The target was the small ribosomal subunit protein uS10, and the binder was a designed miniprotein.

Target sequence: MTFVTRLTLRSGDRNSLDKIVGDIKHSAEKKGVRVRGPHTPPPQTYRAPQYKRLDDIERKFPPWEYNVYERWIEISGHDASVRRVTDIEFPKGIHVEVEVSQVGLKK

Starting binder sequence: GVPLRIDKNGEIEFRMSYYNNEEKRLADEIADLVMELAEKGITVEEDLDLEFDSPEEAIAFAEEMLAQ

The predicted pose of the binder on its target:
Amino acid sequence: MTFVTRLTLRSGDRNSLDKIVGDIKHSAEKKGVRVRGPHTPPPQTYRAPQYKRLDDIERKFPPWEYNVYERWIEISGHDASVRRVTDIEFPKGIHVEVEVSQVGLKK
Amino acid sequence: GVPLRIDKNGEIEFRMSYYNNEEKRLADEIADLVMELAEKGITVEEDLDLEFDSPEEAIAFAEEMLAQ
């Protein structure tokens, strides 16, 4: 019986994101739990021109940019110790999607 | 929503999002309950593909399954 926990973490604060990913990885290593990742998809970048009004293009400010960074990791093991890997404090401003699945043994 | 799948082979899948430690505590509780269901070998006669409106509803469902 194998439990797999996939964490997808997103934040505009890259440093906080990398810190929590590192903390999870260190926690898994200390507990002897298998970790895959972190995986780093390209960030989502948002750009908007800055105008005083919708029809005022005579003066332009530099475009406003905002990045949303993503990391995902997979934690796997054969018992509840997988759950304790993430029993740590998460910084604010991080969106986490957790997906827990149990993979049965085959024939 | 909070999706939860349980198949006839005893395979279980659960997904939830959170932004803060209060929501994380709920997600952790659901995950613990899901792992307990799997460890006890609780199965269903037909595949279930459920989506709860709240994490509290998912907790109540999992607790009810464990009680039986």

Every structure and every outcome described here was computed by a structure prediction model, and none has been checked by experiment.

Step 1 took the starting design as the running best and made one substitution, D28S, in the binder's helix. D28S: predicted binding deteriorated sharply versus the running best. D28 had packed on the target's R83 and formed a salt bridge with it. With S28 the model no longer settled on a clear placement for the binder. Serine is smaller and uncharged, so the loss of the charge pairing probably mattered. D28 stayed.

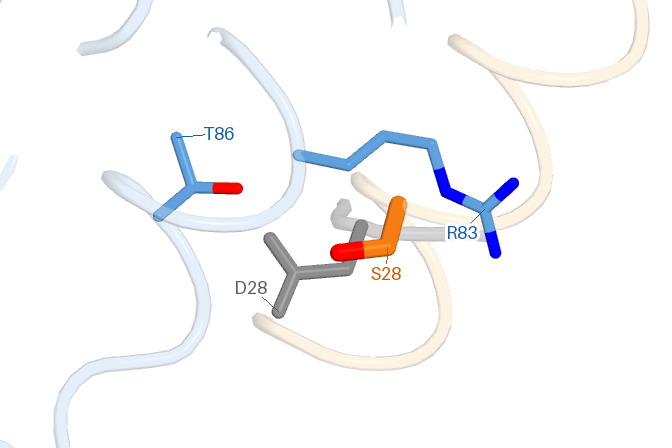
Close-up of D28S, with the old side chain in gray, the new one in orange and the target's R83 and T86 in blue. Here and below, any dashes link polar atoms that lie close in one sampled model; only those that persist from model to model count as bonds in the text.

Step 2 combined E29R and E39M, both in the binder's helix. With both adopted, the target was predicted to be held more tightly. Neither E29 nor R29 had a steady contact with the target. Position 39 lay against the target's F3 before and after, and methionine offers that aromatic ring a greasier partner than glutamate does, which may have helped. The pair was not separated, so neither substitution can be given the credit. Both were carried forward.

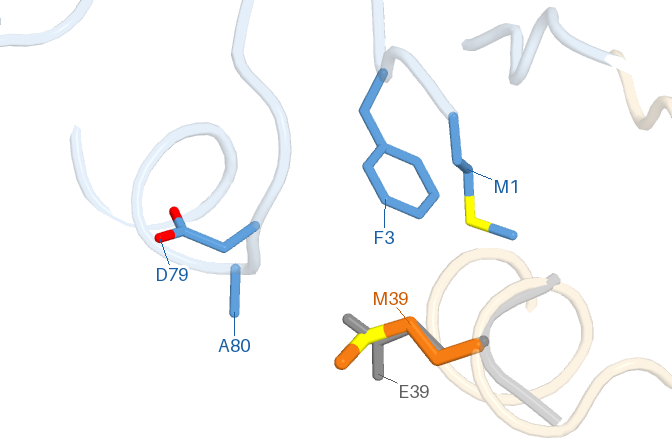
Close-up of E39M, with the target's M1, F3, D79 and A80.

Step 3 tried A27K, also in the helix. With A27K, binding came out far weaker in the prediction than for the running best. A27 had made only a slight contact with the target's V98, and with K27 the binder lost its well-defined placement. A long, charged side chain was probably a poor fit beside a greasy valine. Alanine was kept.

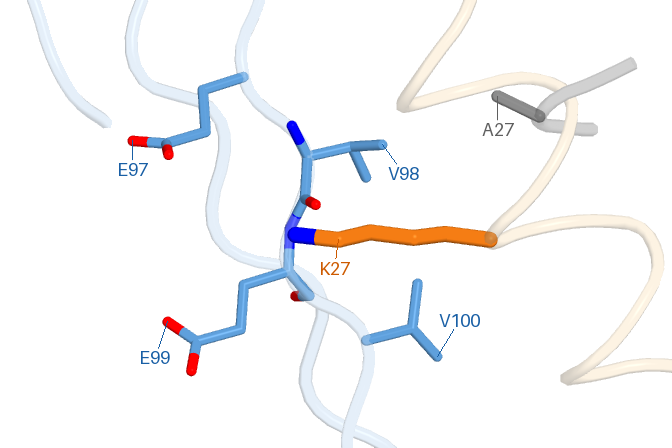
Close-up of A27K, with the variant laid onto the earlier design's pose and the target's E97, V98, E99 and V100 drawn.

Step 4 paired E13R, on the binder's second strand, with G41R, in a loop. E13R with G41R: predicted binding held steady versus the running best. E13 had packed on the target's E99 and S101 despite carrying the same charge as E99. R13 kept that packing and replaced the like charge with an opposite one, yet no overall gain followed. G41 had brushed the target's K106, and R41 had no steady contact. The contacts don't explain why the swap of charge brought no benefit. Neither substitution was kept.

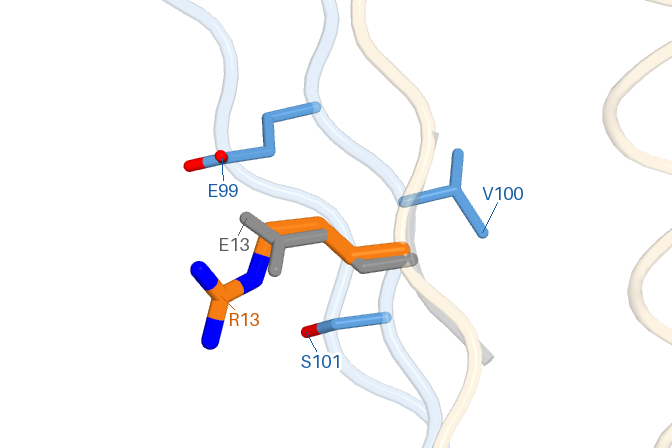
Close-up of E13R, with the target's E99, V100 and S101.

Step 5 joined E13Q to Y18H, both on the second strand. With the two adopted, the target was predicted to be held much more weakly. Y18 had packed on the target's V96 and V98, and its backbone had hydrogen-bonded to the backbone of V96. No clear placement survived the change. Histidine is smaller and more polar than tyrosine, which may have suited the valines less, but the pairing leaves the blame undivided. E13 and Y18 both stayed.

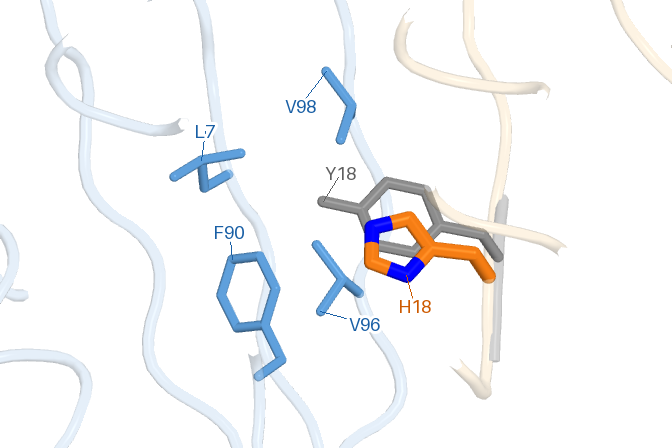
Close-up of Y18H, with the target's L7, F90, V96 and V98.

Step 6 brought together Y18G, on the strand, and K24Y, in the helix. With Y18G and K24Y, binding was predicted to come out far weaker than for the running best. Glycine has no side chain to cover V96 and V98. K24 had packed on the target's F90, and its side chain had hydrogen-bonded to the backbone of T86. The binder's placement became unclear, so either loss, or both, could be responsible. Neither substitution was kept.

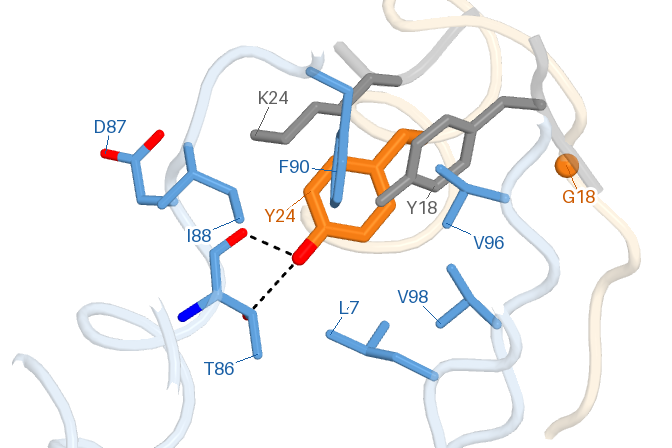
Close-up of K24Y and Y18G, with the target's L7, T86, D87, I88, F90, V96 and V98.

Step 7 returned to the helix with D28N alone. D28N: predicted binding deteriorated sharply versus the running best. N28 still reached the target's R83, but through a hydrogen bond in place of the salt bridge. Nearby, the binder's Y19 let go of the target's G93 and I94. Asparagine is close to aspartate in size but has no charge, so the charge itself was probably what this position needed, in keeping with the result for D28S. D28 stayed.

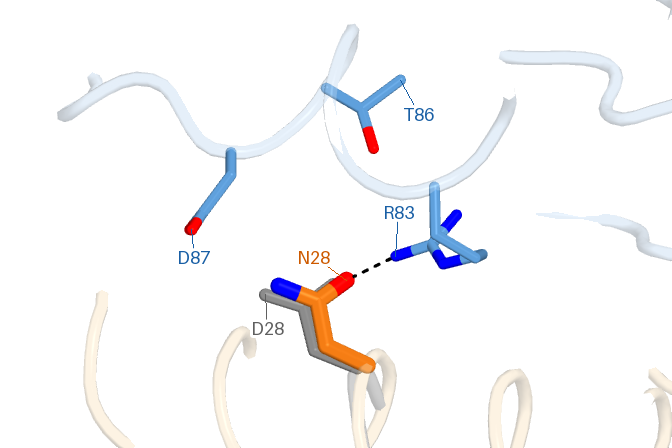
Close-up of D28N, with the target's R83, T86 and D87.

Step 8 combined F14N, on the strand, with Y19A, in the loop that follows it. With both adopted, the target was predicted to be held much more weakly. F14 had packed on the target's V100, with a backbone-to-backbone hydrogen bond to the same residue, while Y19 had lain against G93, I94 and H95. Neither set of contacts could be placed clearly afterwards. Polar asparagine is a doubtful partner for a valine, though Y19A may have contributed too. The running best was unchanged.

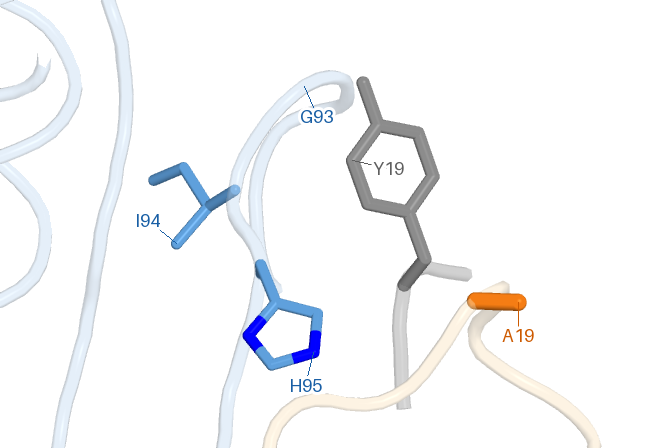
Close-up of Y19A, with the variant laid onto the earlier design's pose and the target's G93, I94 and H95 drawn.

Step 9 paired I12L with R15G, both on the strand. With them, binding was predicted to come out far weaker than for the running best. L12 kept the backbone-to-backbone hydrogen bond with the target's Q102. R15, however, had packed on E97 and E99 and formed a salt bridge with E97, and G15 retained only faint contact with V98 and E99. The lost positive charge is the likelier cause, though the two changes were never separated. I12 and R15 both stayed.

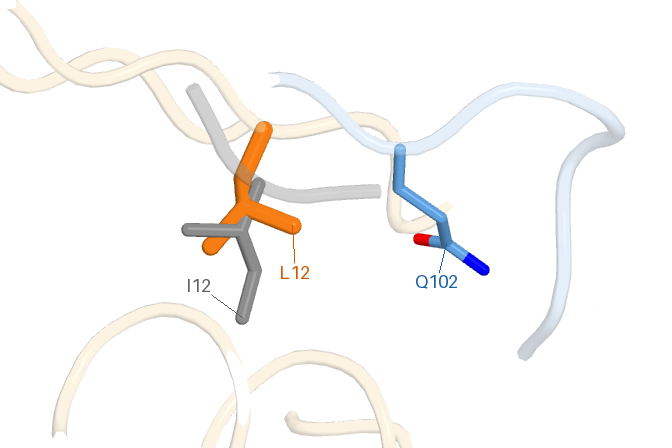
Close-up of I12L, with the target's Q102.

Step 10 joined E11S, on the strand, to D32K, in the helix. E11S with D32K: predicted binding deteriorated sharply versus the running best. S11 kept the contacts of E11, packing on the target's V103 and hydrogen-bonding to the backbone of G104. D32 had formed a salt bridge with R83. K32 packed on R83 but carried the same charge, and D28 lost its own salt bridge there. Repulsion between the like charges is a reasonable inference. Neither substitution was kept.

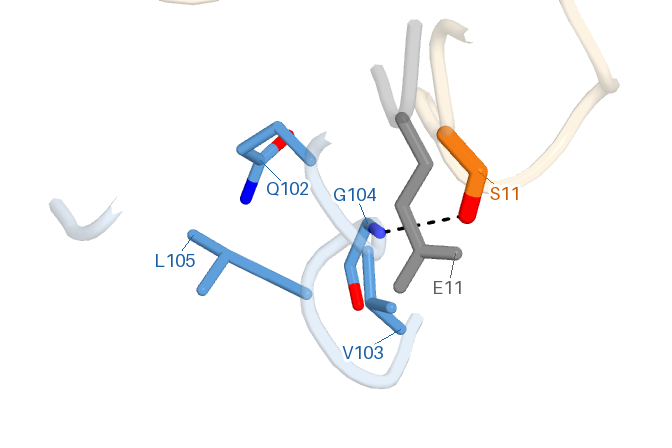
Close-up of E11S, with the target's Q102, V103, G104 and L105.

Step 11 put Y18I on the strand together with A38V in the helix. With both adopted, the target was predicted to be held much more weakly. A38 had packed on the target's F3 and Q102, and Y18 on V96 and V98, but the variant had no clear placement. Isoleucine is greasy but not aromatic, so a greasy side chain alone may not replace tyrosine here. A38V could also have done harm. Y18 and A38 both stayed.

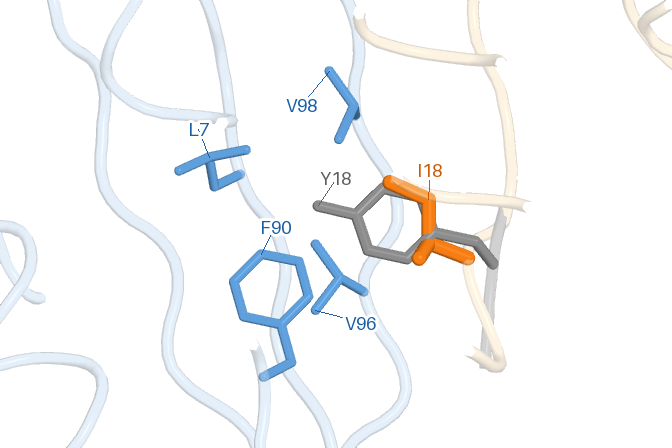
Close-up of Y18I, with the target's L7, F90, V96 and V98.

Step 12 combined R15K and Y18M on the strand. With R15K and Y18M, binding was predicted to come out far weaker than for the running best. K15 kept the packing on E97 and E99 and the salt bridge with E97, and M18 kept the contacts of Y18 with V96 and V98. Elsewhere, Y19 lost G93 and I94, and M35 lost A80. The direct contacts at the two changed positions don't account for so large a drop. Both original residues remained.

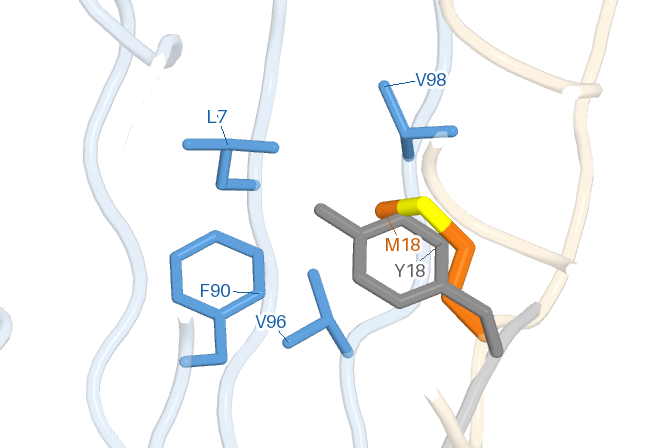
Close-up of Y18M, with the target's L7, F90, V96 and V98.

Step 13 paired R15K with K24Y. R15K with K24Y: predicted binding deteriorated sharply versus the running best. The binder no longer had a clear placement. Tyrosine could pack near F90, but it lacks the positive charge and the long, flexible chain with which K24 had reached the backbone of T86, and that may have counted against it. R15K was again not tested alone. The running best was unchanged.

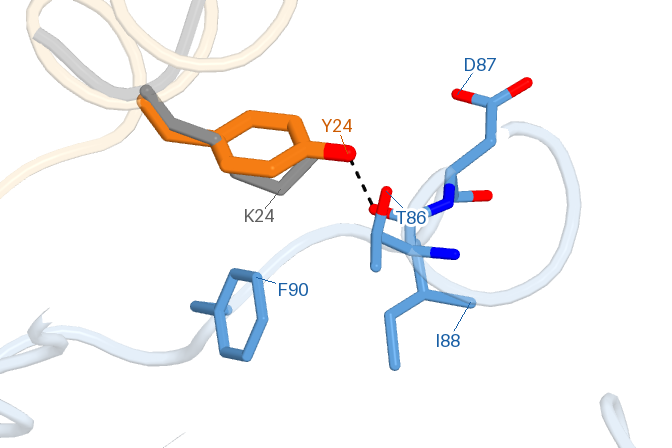
Close-up of K24Y, with the target's T86, D87, I88 and F90.

Step 14 joined E11L, on the strand, to A38V, in the helix. With both adopted, the target was predicted to be held more weakly. L11 packed on Q102 but gave up the contact with V103 and the hydrogen bond to the backbone of G104. V38 kept F3 and Q102 and added M1. Leucine cannot hydrogen-bond through its side chain, so the loss at position 11 may have outweighed the extra packing at 38. Neither substitution was kept.

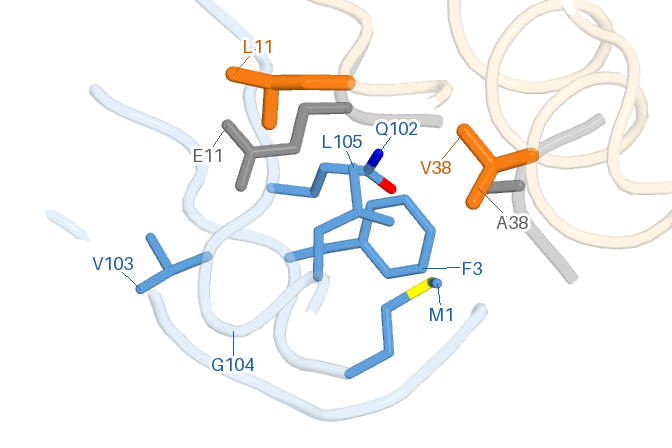
Close-up of A38V and E11L, with the target's M1, F3, Q102, V103, G104 and L105.

Step 15 tested E13T alone. With E13T, binding was predicted to come out stronger than for the running best. T13 still packed on E99, now without a like charge facing it, and gained a hydrogen bond to S101. Relief from repulsion may have helped, but it can't be the whole story, since R13 also removed the like charge without a gain. E13T was carried forward.

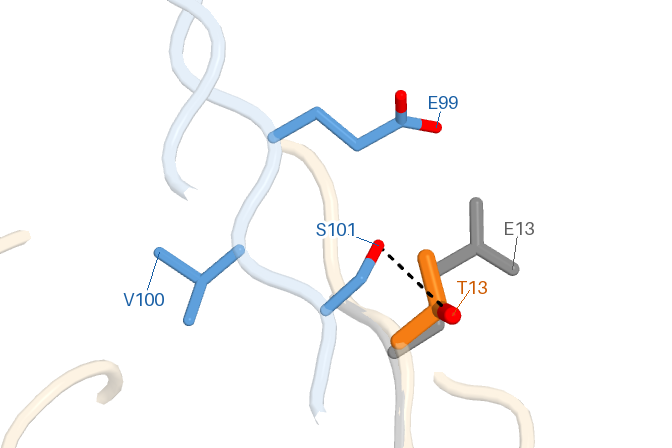
Close-up of E13T, with the target's E99, V100 and S101.

Step 16 paired Y18R, on the strand, with D32P, in the helix. Y18R with D32P: predicted binding deteriorated sharply versus the running best. D32 had packed on R83 and formed a salt bridge with it, and Y18 had covered V96 and V98. No clear placement remained. Arginine brings charge to a greasy spot, while proline removes a negative charge and tends to disrupt helices, so either could be at fault. Neither was kept.

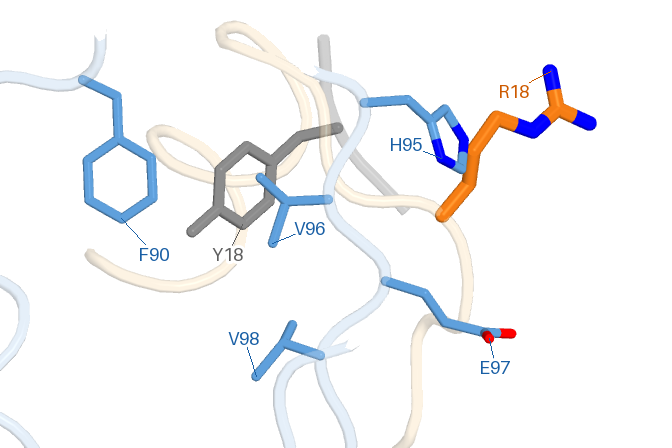
Close-up of Y18R, with the variant laid onto the earlier design's pose and the target's F90, H95, V96, E97 and V98 drawn.

Step 17 combined T13Y with K24L. With both adopted, the target was predicted to be held much more weakly. T13 lost its defined contacts with E99 and S101, and K24 those with T86 and F90. Leucine could still offer F90 a greasy surface, but it cannot hydrogen-bond to the backbone of T86 through its side chain. The bulk of Y13 may also have mattered. T13 and K24 both stayed.

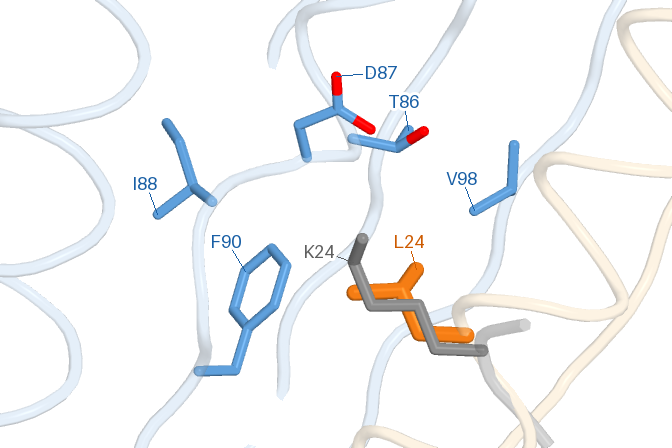
Close-up of K24L, with the target's T86, D87, I88, F90 and V98.

Step 18 paired F14I, on the strand, with A38I, in the helix. With F14I and A38I, binding was predicted to come out weaker than for the running best. I14 kept the backbone hydrogen bond with V100 but lost the side-chain packing there. I38 held F3 and Q102 and added M1. The smaller, non-aromatic side chain at 14 may explain the drop, though A38I was not tested separately. Neither substitution was kept.

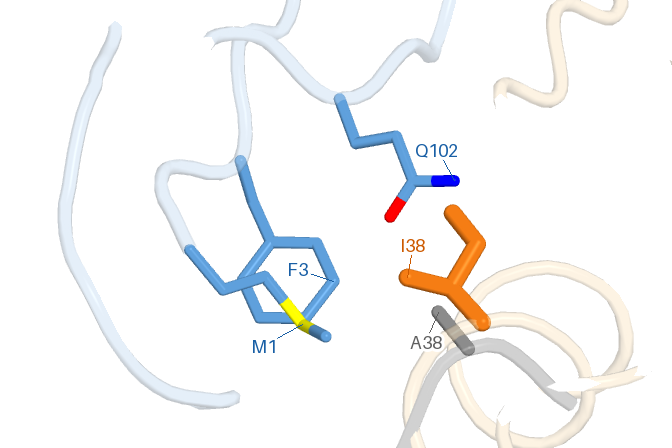
Close-up of A38I, with the target's M1, F3 and Q102.

Step 19 joined I12F, on the strand, to Y19S, in the loop. I12F with Y19S: predicted binding improved over the running best. F12 kept the backbone hydrogen bond with Q102 and now packed on F3, V100, S101 and Q102. S19 gave up the packing on G93, I94 and H95 for a hydrogen bond to H95. The larger aromatic surface at 12 probably helped, but the share owed to each substitution is unknown. Both were carried forward.

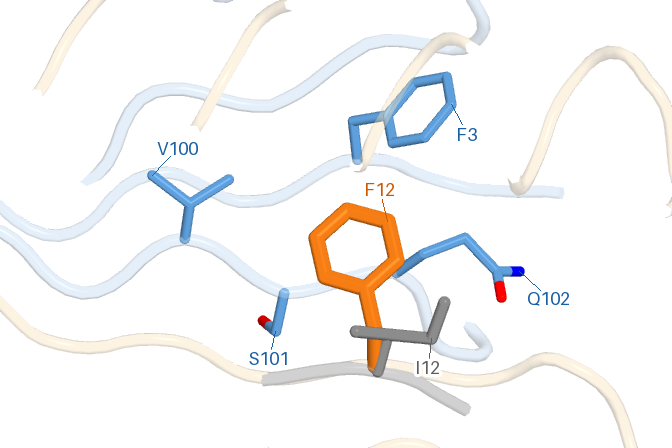
Close-up of I12F, with the target's F3, V100, S101 and Q102.

The overall best was therefore the starting design with I12F, E13T, Y19S, E29R and E39M, predicted to bind far more strongly than the start.

Final binder sequence: GVPLRIDKNGEFTFRMSYSNNEEKRLADRIADLVMELAMKGITVEEDLDLEFDSPEEAIAFAEEMLAQ

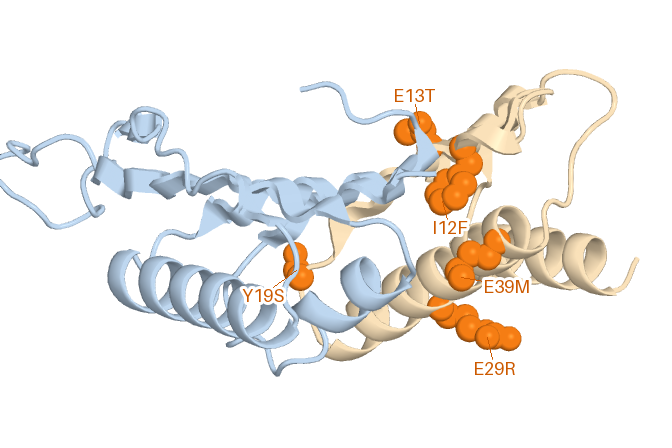
The whole final complex, with the target in pale blue, the binder in pale orange and the side chains that differ from the start as orange spheres.

What does this target want from a binder? The predictions favor a strand running along the target's V96 to Q102 and a helix that presents negative charge to R83. D28 is the clearest case, since both uncharged replacements, each tested alone, were predicted to be far worse. D32 seems to play a similar part, though it was changed only alongside other residues.

On the strand, the predictions favor tyrosine at 18, against V96, V98 and F90, and phenylalanine at 14, against V100. Every replacement at these positions fared worse, but always in company. Phenylalanine at 12 looks useful for covering F3 and V100. Threonine at 13 is the best supported gain, because it was tested alone. A positive charge at 15 suits E97 and E99, and arginine is the safer choice while lysine remains untested by itself.

In the helix, lysine at 24 appears valuable for reaching T86 and F90, and a greasy residue at 39 may suit F3. Position 27 is best left small. Larger residues at 38 gained contacts in some variants but never came with a better prediction, so alanine is the cautious choice. Position 19 seems more tolerant, since serine there was part of an improved pair. Above all, avoid removing the negative charge facing R83, or placing positive charge beside it.